Mutational analysis of a minibinder designed against transmembrane protein 229B

The target was transmembrane protein 229B from teleost fish, and the sequence used may represent only part of the protein. The site was a largely helical surface that combined aliphatic and aromatic side chains with histidines and arginines. All structures and binding outcomes described here came from computational prediction, and none was measured experimentally.

Target sequence: MDARKLNVRRVRGSNEQGTGVEDEAAAESSHPLSSLARLYMYALHGCLCEVAFTAVWDWCRTQDRRLAGHSSLWALPMYATAIYLMESLRAMLLAQHHSLPVRLTAYTMFIYLWEFSWGVGLRLLGACPWDYSDHRYNLGGLVTLEYAVPWAVAAFIAEQHVIRNTLRIRLLN

Starting sequence of the 80-residue minibinder: QSKEEEKEEKLEKVFEAYFRSLLIQFEIILAAAVLFFLYQDDDSDPEDIEEVEELLDELFDEFVEAMEELDEAFDEYEAS

Backbone model:
């Protein structure tokens, strides 16, 4: 008893002619990653980069060839939320046509604010896993100006690779 | 059938470009960690700092090229 549906299908015989029809159909059959999926990817990416960075840092300082980097489980929500908020910051800065140096400066300032905010909160819980008190230009042990270059590199990677490619990923329905 | 094989080949190029870009990203992170150490170490040789700075510049250039290749691979796959 589905004869009415069969009759309607003949009207769509022009699907072969237009690339616009294929593009429209492809767009309808796919969707971007959910916010939760992106947060998951950002958490793992940030934590992995921290382990890699600390492994090399420790190797340079102590000649420890085990390359045993370190991180904290608190790094997962810290990186996930930071990079997620940078999605909006990136969109705004690019829409306003700011140059790369301006954008990297903005990201680095945001990262410092984010690190300081998490550091205060975690210190109040007795759970802050880092302490920069041994660095010359630290503030309360929670942030340090010596990290400006590493944070600028991280911001570049986040803007140009991590966020850009994550937003481009499409899942089929 | 040739259309499906062509689409699969374009998808493989996306994966290849993505993994190349990921490798360069990790090289940048490692170089940045070395440079951060050298900036803080009072005994650092200025020549070593310059060498790592030059390496990092080269890696940034390679990274930009890799991202352009990845964008092209994505565009070709999405168009197919």
């Amino acid at each position: 008893m589905d004869a009415r549906k069969l009759n309607v299908r003949r009207v769509r015989g022009s699907n072969e002619q237009g690339t616009g029809v294929e593009d429209e159909a492809a767009a309808e059959s796919s969707h971007p990653l959910s916010s939760l999926a992106r947060l998951y990817m950002y958490a793992l990416h940030g934590c992995l980069c921290e382990v890699a960075f600390t492994a090399v840092w420790d190797w340079c300082r102590t000649q420890d060839r085990r390359l045993a980097g370190h991180s904290s489980l608190w790094a997962l929500p810290m990186y996930a939320t930071a990079i997620y908020l940078m999605e909006s910051l990136r969109a705004m800065l690019l829409a306003q046509h700011h140059s790369l140096p301006v954008r990297l400066t903005a990201y680095t300032m945001f990262i410092y604010l984010w690190e300081f905010s998490w550091g205060v909160g975690l210190r109040l819980l007795g759970a802050c896993p880092w302490d920069y008190s041994d660095h010359r230009y630290n503030l309360g042990g929670l942030v340090t100006l010596e990290y400006a270059v590493p944070w600028a590199v991280a911001a570049f990677i986040a803007e140009q690779h991590v966020i850009r490619n994550t937003l481009r990923i499409r899942l089929l329905n | 059938q040739s259309k499906e094989e062509e689409k699969e080949e374009k998808l493989e190029k996306v994966f290849e470009a993505y993994f190349r870009s990921l490798l360069i990203q990790f090289e940048i992170i490692l170089a940045a960690a070395v440079l951060f150490f050298l900036y803080q170490d009072d005994d650092s040789d200025p020549e070593d700092i310059e060498e790592v700075e030059e390496l990092l510049d080269e890696l940034f250039d390679e990274f930009v090229e890799a991202m352009e290749e990845l964008d092209e691979a994505f565009d070709e796959y999405e168009a197919s």

In the starting model, binder helix 1 ran from target H161 past I157 and F53 to W57, while helix 2 contacted target F156, H161, R164 and R168. Each step mutated the binder and was compared with the parent, the best design up to that point.

The first step was Q25S in helix 1, where the glutamine hydrogen-bonded to target H45 and H161 and packed against I157. The mutation was predicted to be beneficial and was carried forward. Serine kept only the I157 contact, but binder Y18, L22 and I28 gained contacts with target N165, H161 and I157, respectively. A smaller side chain may have let the helix settle more closely, outweighing the lost hydrogen bonds.

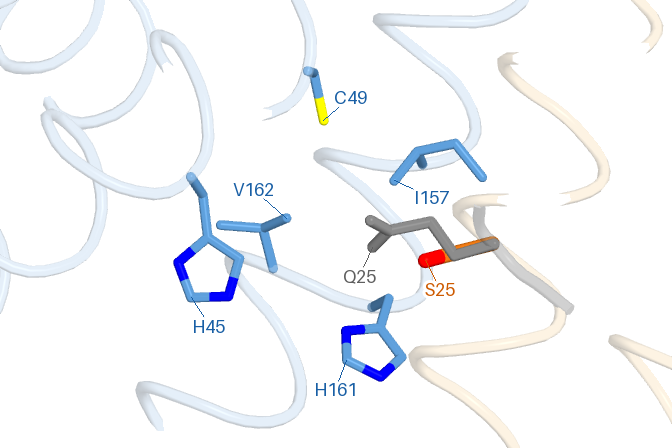
Q25S beside target H45, I157 and H161, with the old side chain in gray, the new one in orange and target residues in blue. These views use one predicted model apiece and draw its polar contacts as dashes; only those that persist from model to model count as bonds in the text.

Step 2, D71Q, replaced an aspartate in helix 2 that formed salt bridges with target R164 and R168. Computed binding went down sharply. The variant could not be placed on the target with confidence, so its contacts were unknown. Glutamine can hydrogen-bond but carries no charge, and the loss of attraction to the arginines was a plausible cause.

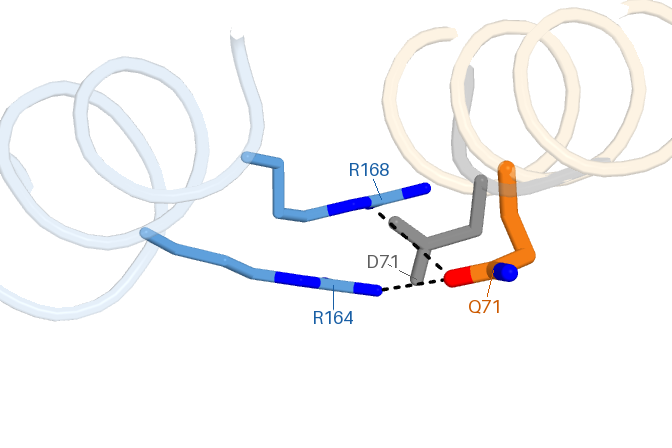
D71Q with target R164 and R168.

In step 3, F63V changed a helix 2 phenylalanine that lay against target F156, Q160 and H161. This variant ranked far lower, and its binding geometry was again uncertain. A short, branched valine probably could not span the surface covered by the ring.

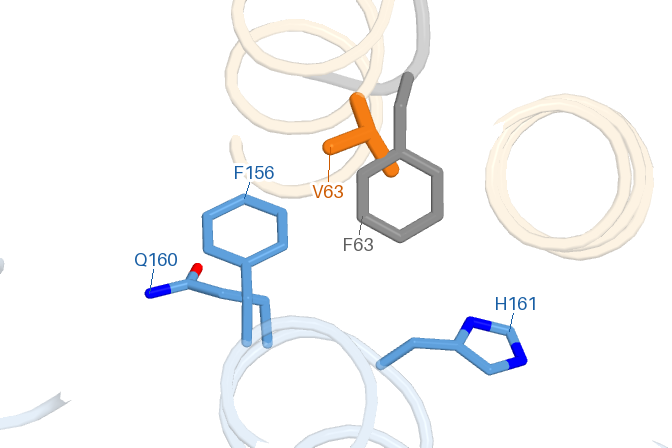
F63V near target F156, Q160 and H161.

Step 4 introduced A32V in helix 1, where the alanine touched target V153. The design was predicted to bind better and became the parent. Valine retained V153 and also reached target P150, suggesting that its extra methyl groups filled spare room on a nonpolar patch.

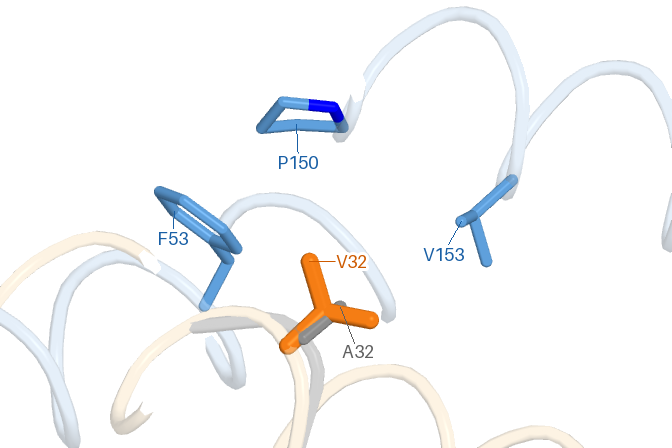
A32V with target F53, P150 and V153.

Farther along helix 1, F37 rested on target W57, C60 and R61, and step 5 tested F37L. The mutation was predicted to be strongly deleterious. Leucine touched the same residues, although neighboring binder V34 lost its contact with target C60. That small difference hardly explained so large an effect, but a flat ring may have fitted against the tryptophan and arginine better than a branched chain.

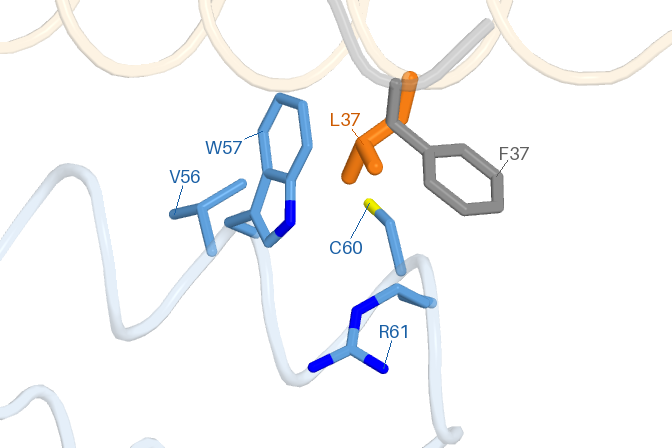
F37L against target W57, C60 and R61.

Step 6 was F63L, at the ring that contacted target F156 and H161 in the current parent. The variant was expected to be a weaker binder. Leucine only grazed F156 and no longer met H161, and binder F26 and I29 shifted their contacts around target C49 and A52. Like valine, leucine seemed a poor substitute for the broad aromatic face, though the penalty was smaller.

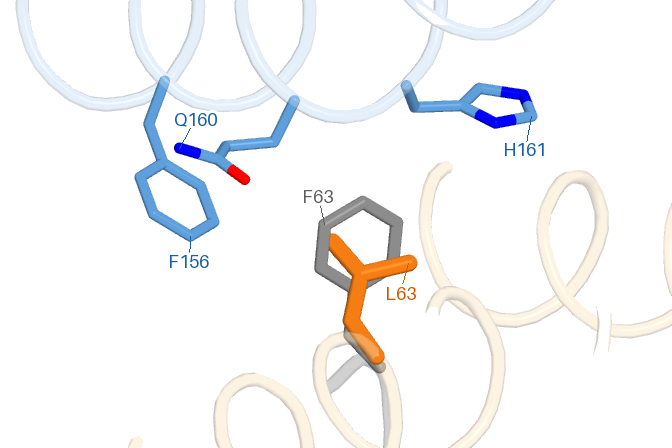
F63L near target F156, Q160 and H161.

In step 7, F37Y added a hydroxyl to the ring lying on target W57, C60 and R61. The change was predicted to be neutral, and the parent was retained. Tyrosine preserved those contacts, while adjacent binder F36 exchanged target W57, E146 and Y147 for V149. Together with the leucine result, this suggested that position 37 needed an aromatic ring and could accommodate a polar tip.

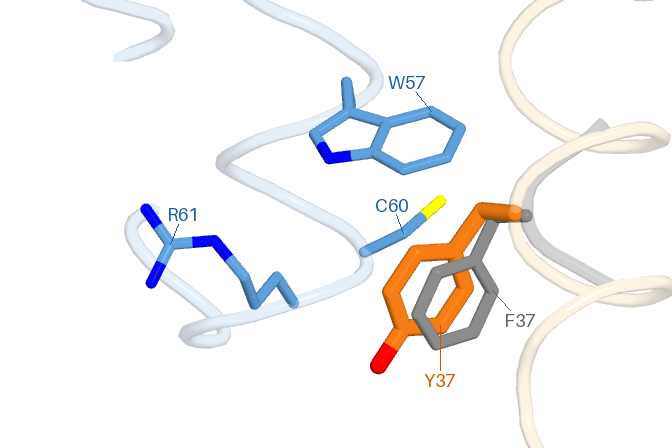
F37Y against target W57, C60 and R61.

Step 8 combined I29A and F74L. In helix 1, I29 packed against target F53 and I157, and in helix 2, F74 lay on target R168. The double mutant ranked far lower. Alanine lost I157 and scarcely reached F53, whereas leucine still touched R168. Binder L22 also left target H161, and new contacts from binder Y18 and S21 evidently did not compensate. A gap at position 29 was a likely contributor, but neither mutation was tested alone.

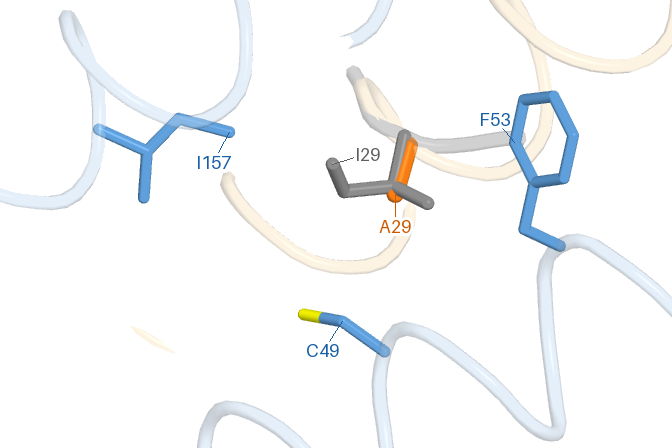
I29A with target C49, F53 and I157.

Step 9 tested F63Y at the phenylalanine contacting target F156 and H161. Computed binding fell steeply. Tyrosine kept both partners, so the contacts offered no explanation. Its hydroxyl may have been crowded or buried without a hydrogen-bonding partner. With valine and leucine also disfavored, the position appeared to need both the shape and the nonpolar character of phenylalanine.

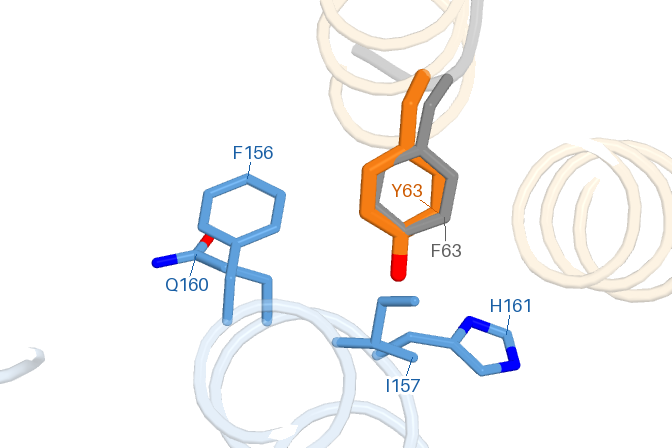
F63Y among target F156, I157, Q160 and H161.

In step 10, L22M altered a helix 1 residue that packed on target H161 and formed a backbone hydrogen bond with it. The design was predicted to bind much better and became the new parent. Methionine packed against target H45 instead. Binder F60 lost target V153, but the interface grew at the start of helix 1, where K7 and L11 met target L172 and F15 met target I169. The flexible, unbranched side chain may have allowed the helix to lie along the target's C-terminal segment.

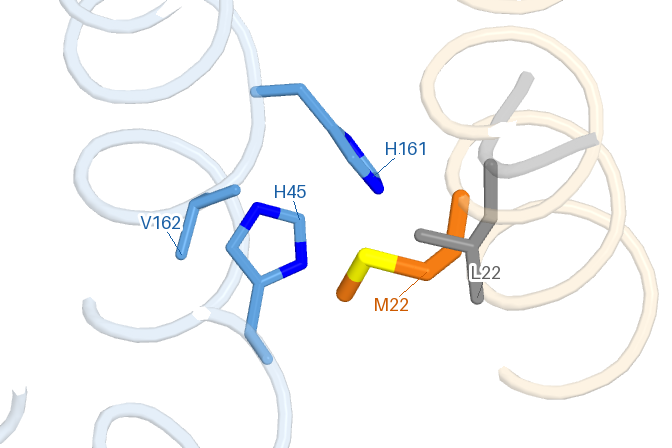
L22M with target H45, H161 and V162.

Step 11, L70V, shortened a helix 2 side chain that touched target N165. The variant ranked lower. Valine still reached N165, and binder F60 and F63 gained target V153 and Q160, but the helix 1 contacts with target I169 and L172 disappeared. Valine is less favorable in helices than leucine and may have shifted the binder away from that segment.

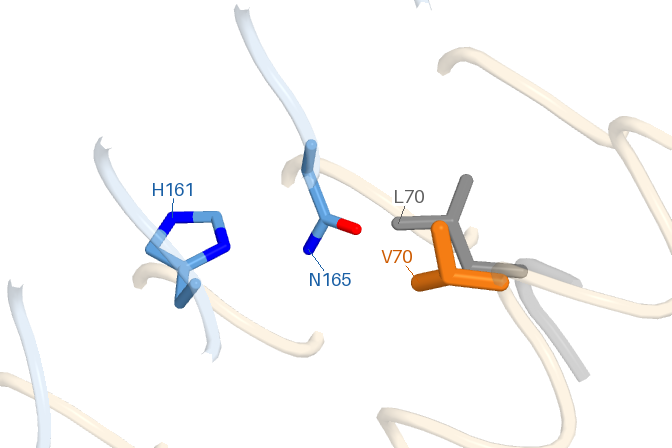
L70V beside target H161 and N165.

Step 12 made the mutation Q40Y in helix 1, where glutamine only brushed target W57 and E146. Computed binding was essentially unchanged, and the mutation was not kept. Tyrosine packed on W57, but extra contact at this edge of the site apparently added little.

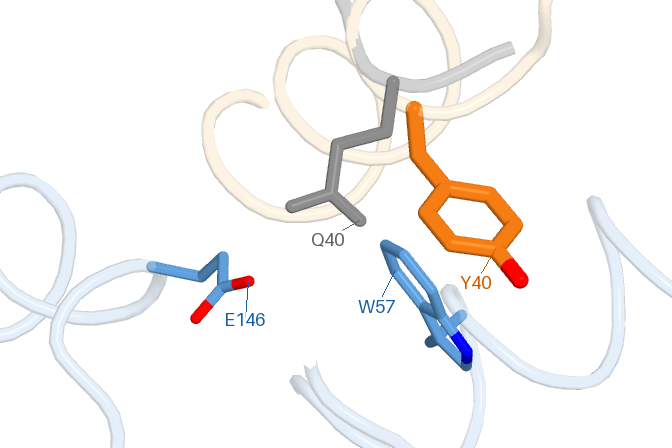
Q40Y near target W57 and E146.

In step 13, S25E replaced the serine that touched target I157. The mutation was predicted to be deleterious. Glutamate kept I157 and restored the hydrogen bonds to target H45 and H161 made by the original glutamine, and binder S21 and Q40 gained hydrogen bonds to target H161 and H135. However, helix 1 again lost target I169 and L172. Both long polar residues had now ranked below serine, suggesting that small size mattered more here than hydrogen bonding.

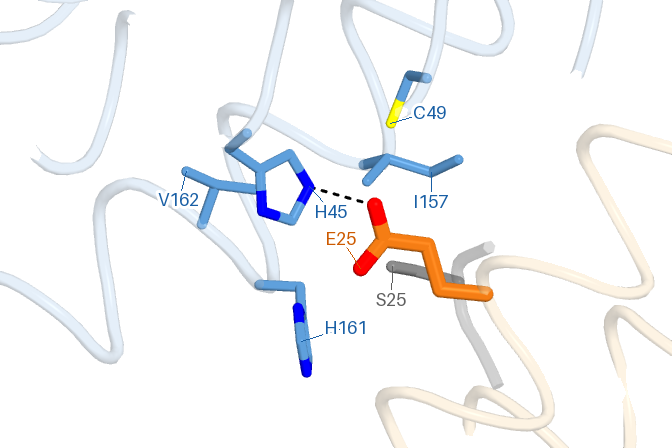
S25E with target H45, I157 and H161.

Step 14 paired D71Q with Y77M, both in helix 2. In this parent, D71 formed salt bridges with target R9, R164 and R168, while Y77 hydrogen-bonded to the backbone of target R170 and packed on L172. The pair was predicted to bind worse. Glutamine touched R164 and hydrogen-bonded to N165 and R168, and methionine made no persistent target contact. Binder K7 and F15 also lost target L172 and L171. The decline agreed with the earlier D71Q result, but the parent had since changed and the share due to Y77M could not be separated.

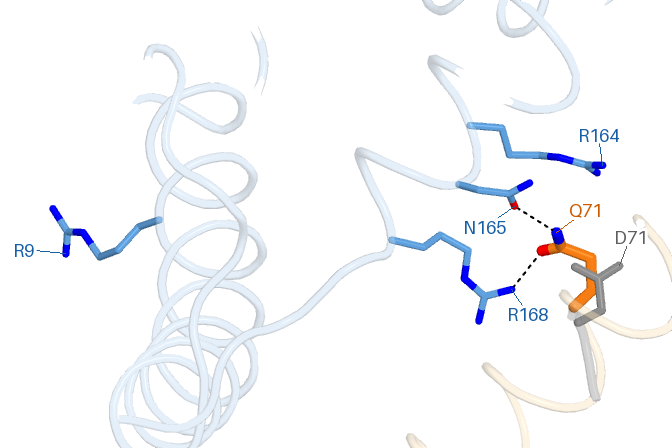
D71Q with target R9, R164, N165 and R168.

Step 15 combined A33Y in helix 1 with F60K in helix 2. The alanine sat against target F53 and V56, and the phenylalanine against target F156. This design was expected to be a weaker binder. Tyrosine kept F53 and traded V56 for P150, while lysine had no stable partner on the target. Despite some gains along helix 1, binder F36 lost target W57 and Y147, and binder F63 lost target F156. Crowding at position 33, weaker aromatic packing at position 60, or both could have been responsible.

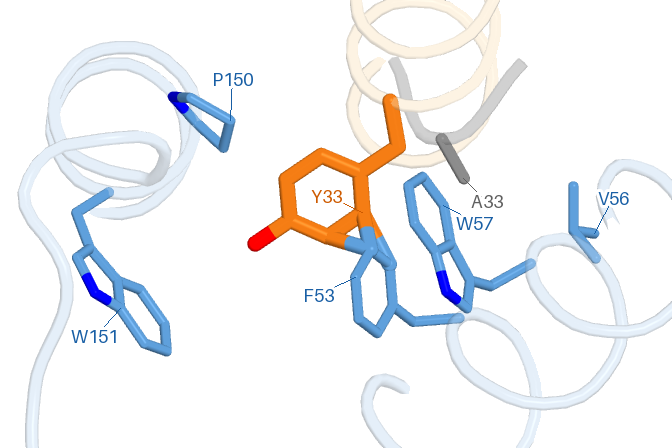
A33Y among target F53, V56, W57 and P150.

In step 16, S21A and F36Q were introduced together in helix 1. The serine touched target H161, and the phenylalanine contacted target F53, W57, E146, Y147 and P150. Computed binding went up, and both mutations were carried forward. Alanine stayed on H161, while glutamine kept the packing on F53, W57, Y147 and P150 and hydrogen-bonded to the backbone of E146. Binder E8, Q40 and F60 gained contacts with target L172, W57 and V153, respectively. The new hydrogen bond and alanine's preference for helices were both plausible contributors, and neither mutation could be credited alone.

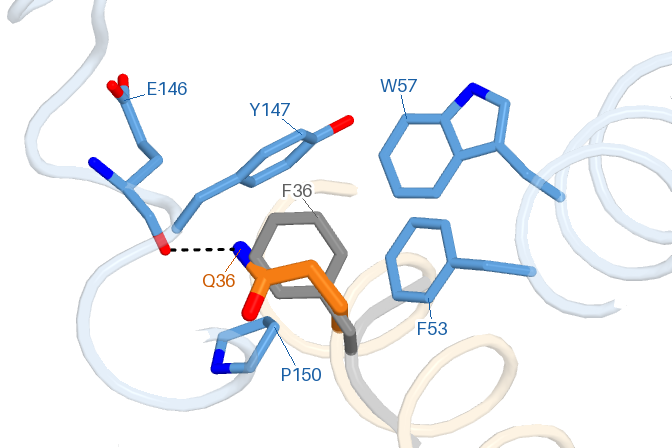
F36Q with target F53, W57, E146, Y147 and P150.

Step 17 tested V34I in helix 1, where valine touched target C60. The variant ranked about level with the parent and was not adopted. Isoleucine reached target V56 as well as C60, but the additional contact apparently contributed little.

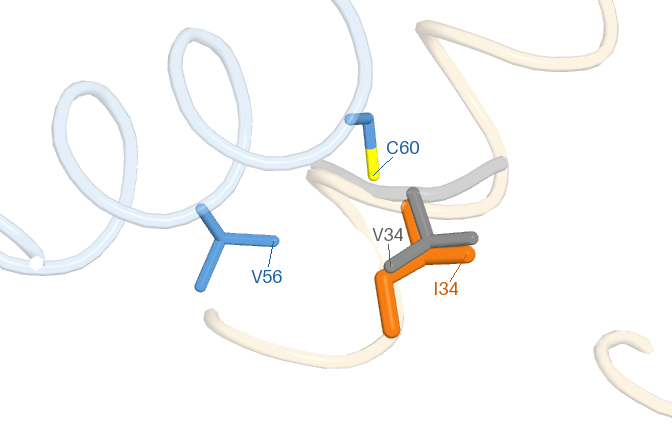
V34I beside target V56 and C60.

The best design was therefore that of step 16, carrying S21A, L22M, Q25S, A32V and F36Q. It was predicted to bind far better than the starting design, and its interface was modelled with confidence.

Final sequence: QSKEEEKEEKLEKVFEAYFRAMLISFEIILAVAVLQFLYQDDDSDPEDIEEVEELLDELFDEFVEAMEELDEAFDEYEAS

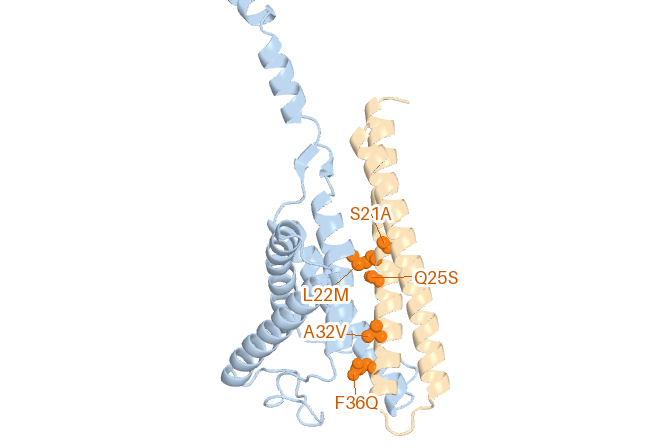
The final complex, with the target in pale blue, the binder in pale orange and side chains that differ from the start as orange spheres.

Overall, the predictions favored a binder whose first helix lay closely along the target from W57 to L172. This fit was best with a small serine at binder position 25 beside target I157, a flexible methionine at 22 near target H161, and valine at 32 on target P150 and V153. An aromatic ring was preferred at 37 against target W57 and R61. In helix 2, the predictions favored phenylalanine specifically at 63 against target F156 and H161, leucine over valine at 70, and a negative charge at 71 facing target R164 and R168. Evidence from paired mutations was less certain, but supported alanine at 21 with glutamine at 36, and keeping I29, A33, F60, F74 and Y77.

The changes to avoid were long polar side chains at 25, aliphatic replacements for the rings at 37 and 63, a hydroxyl at 63 and loss of the charge at 71. Added bulk at 34 or 40 brought no predicted benefit, and extra hydrogen bonds were not favored when they came with the loss of packing on target I169 and L172.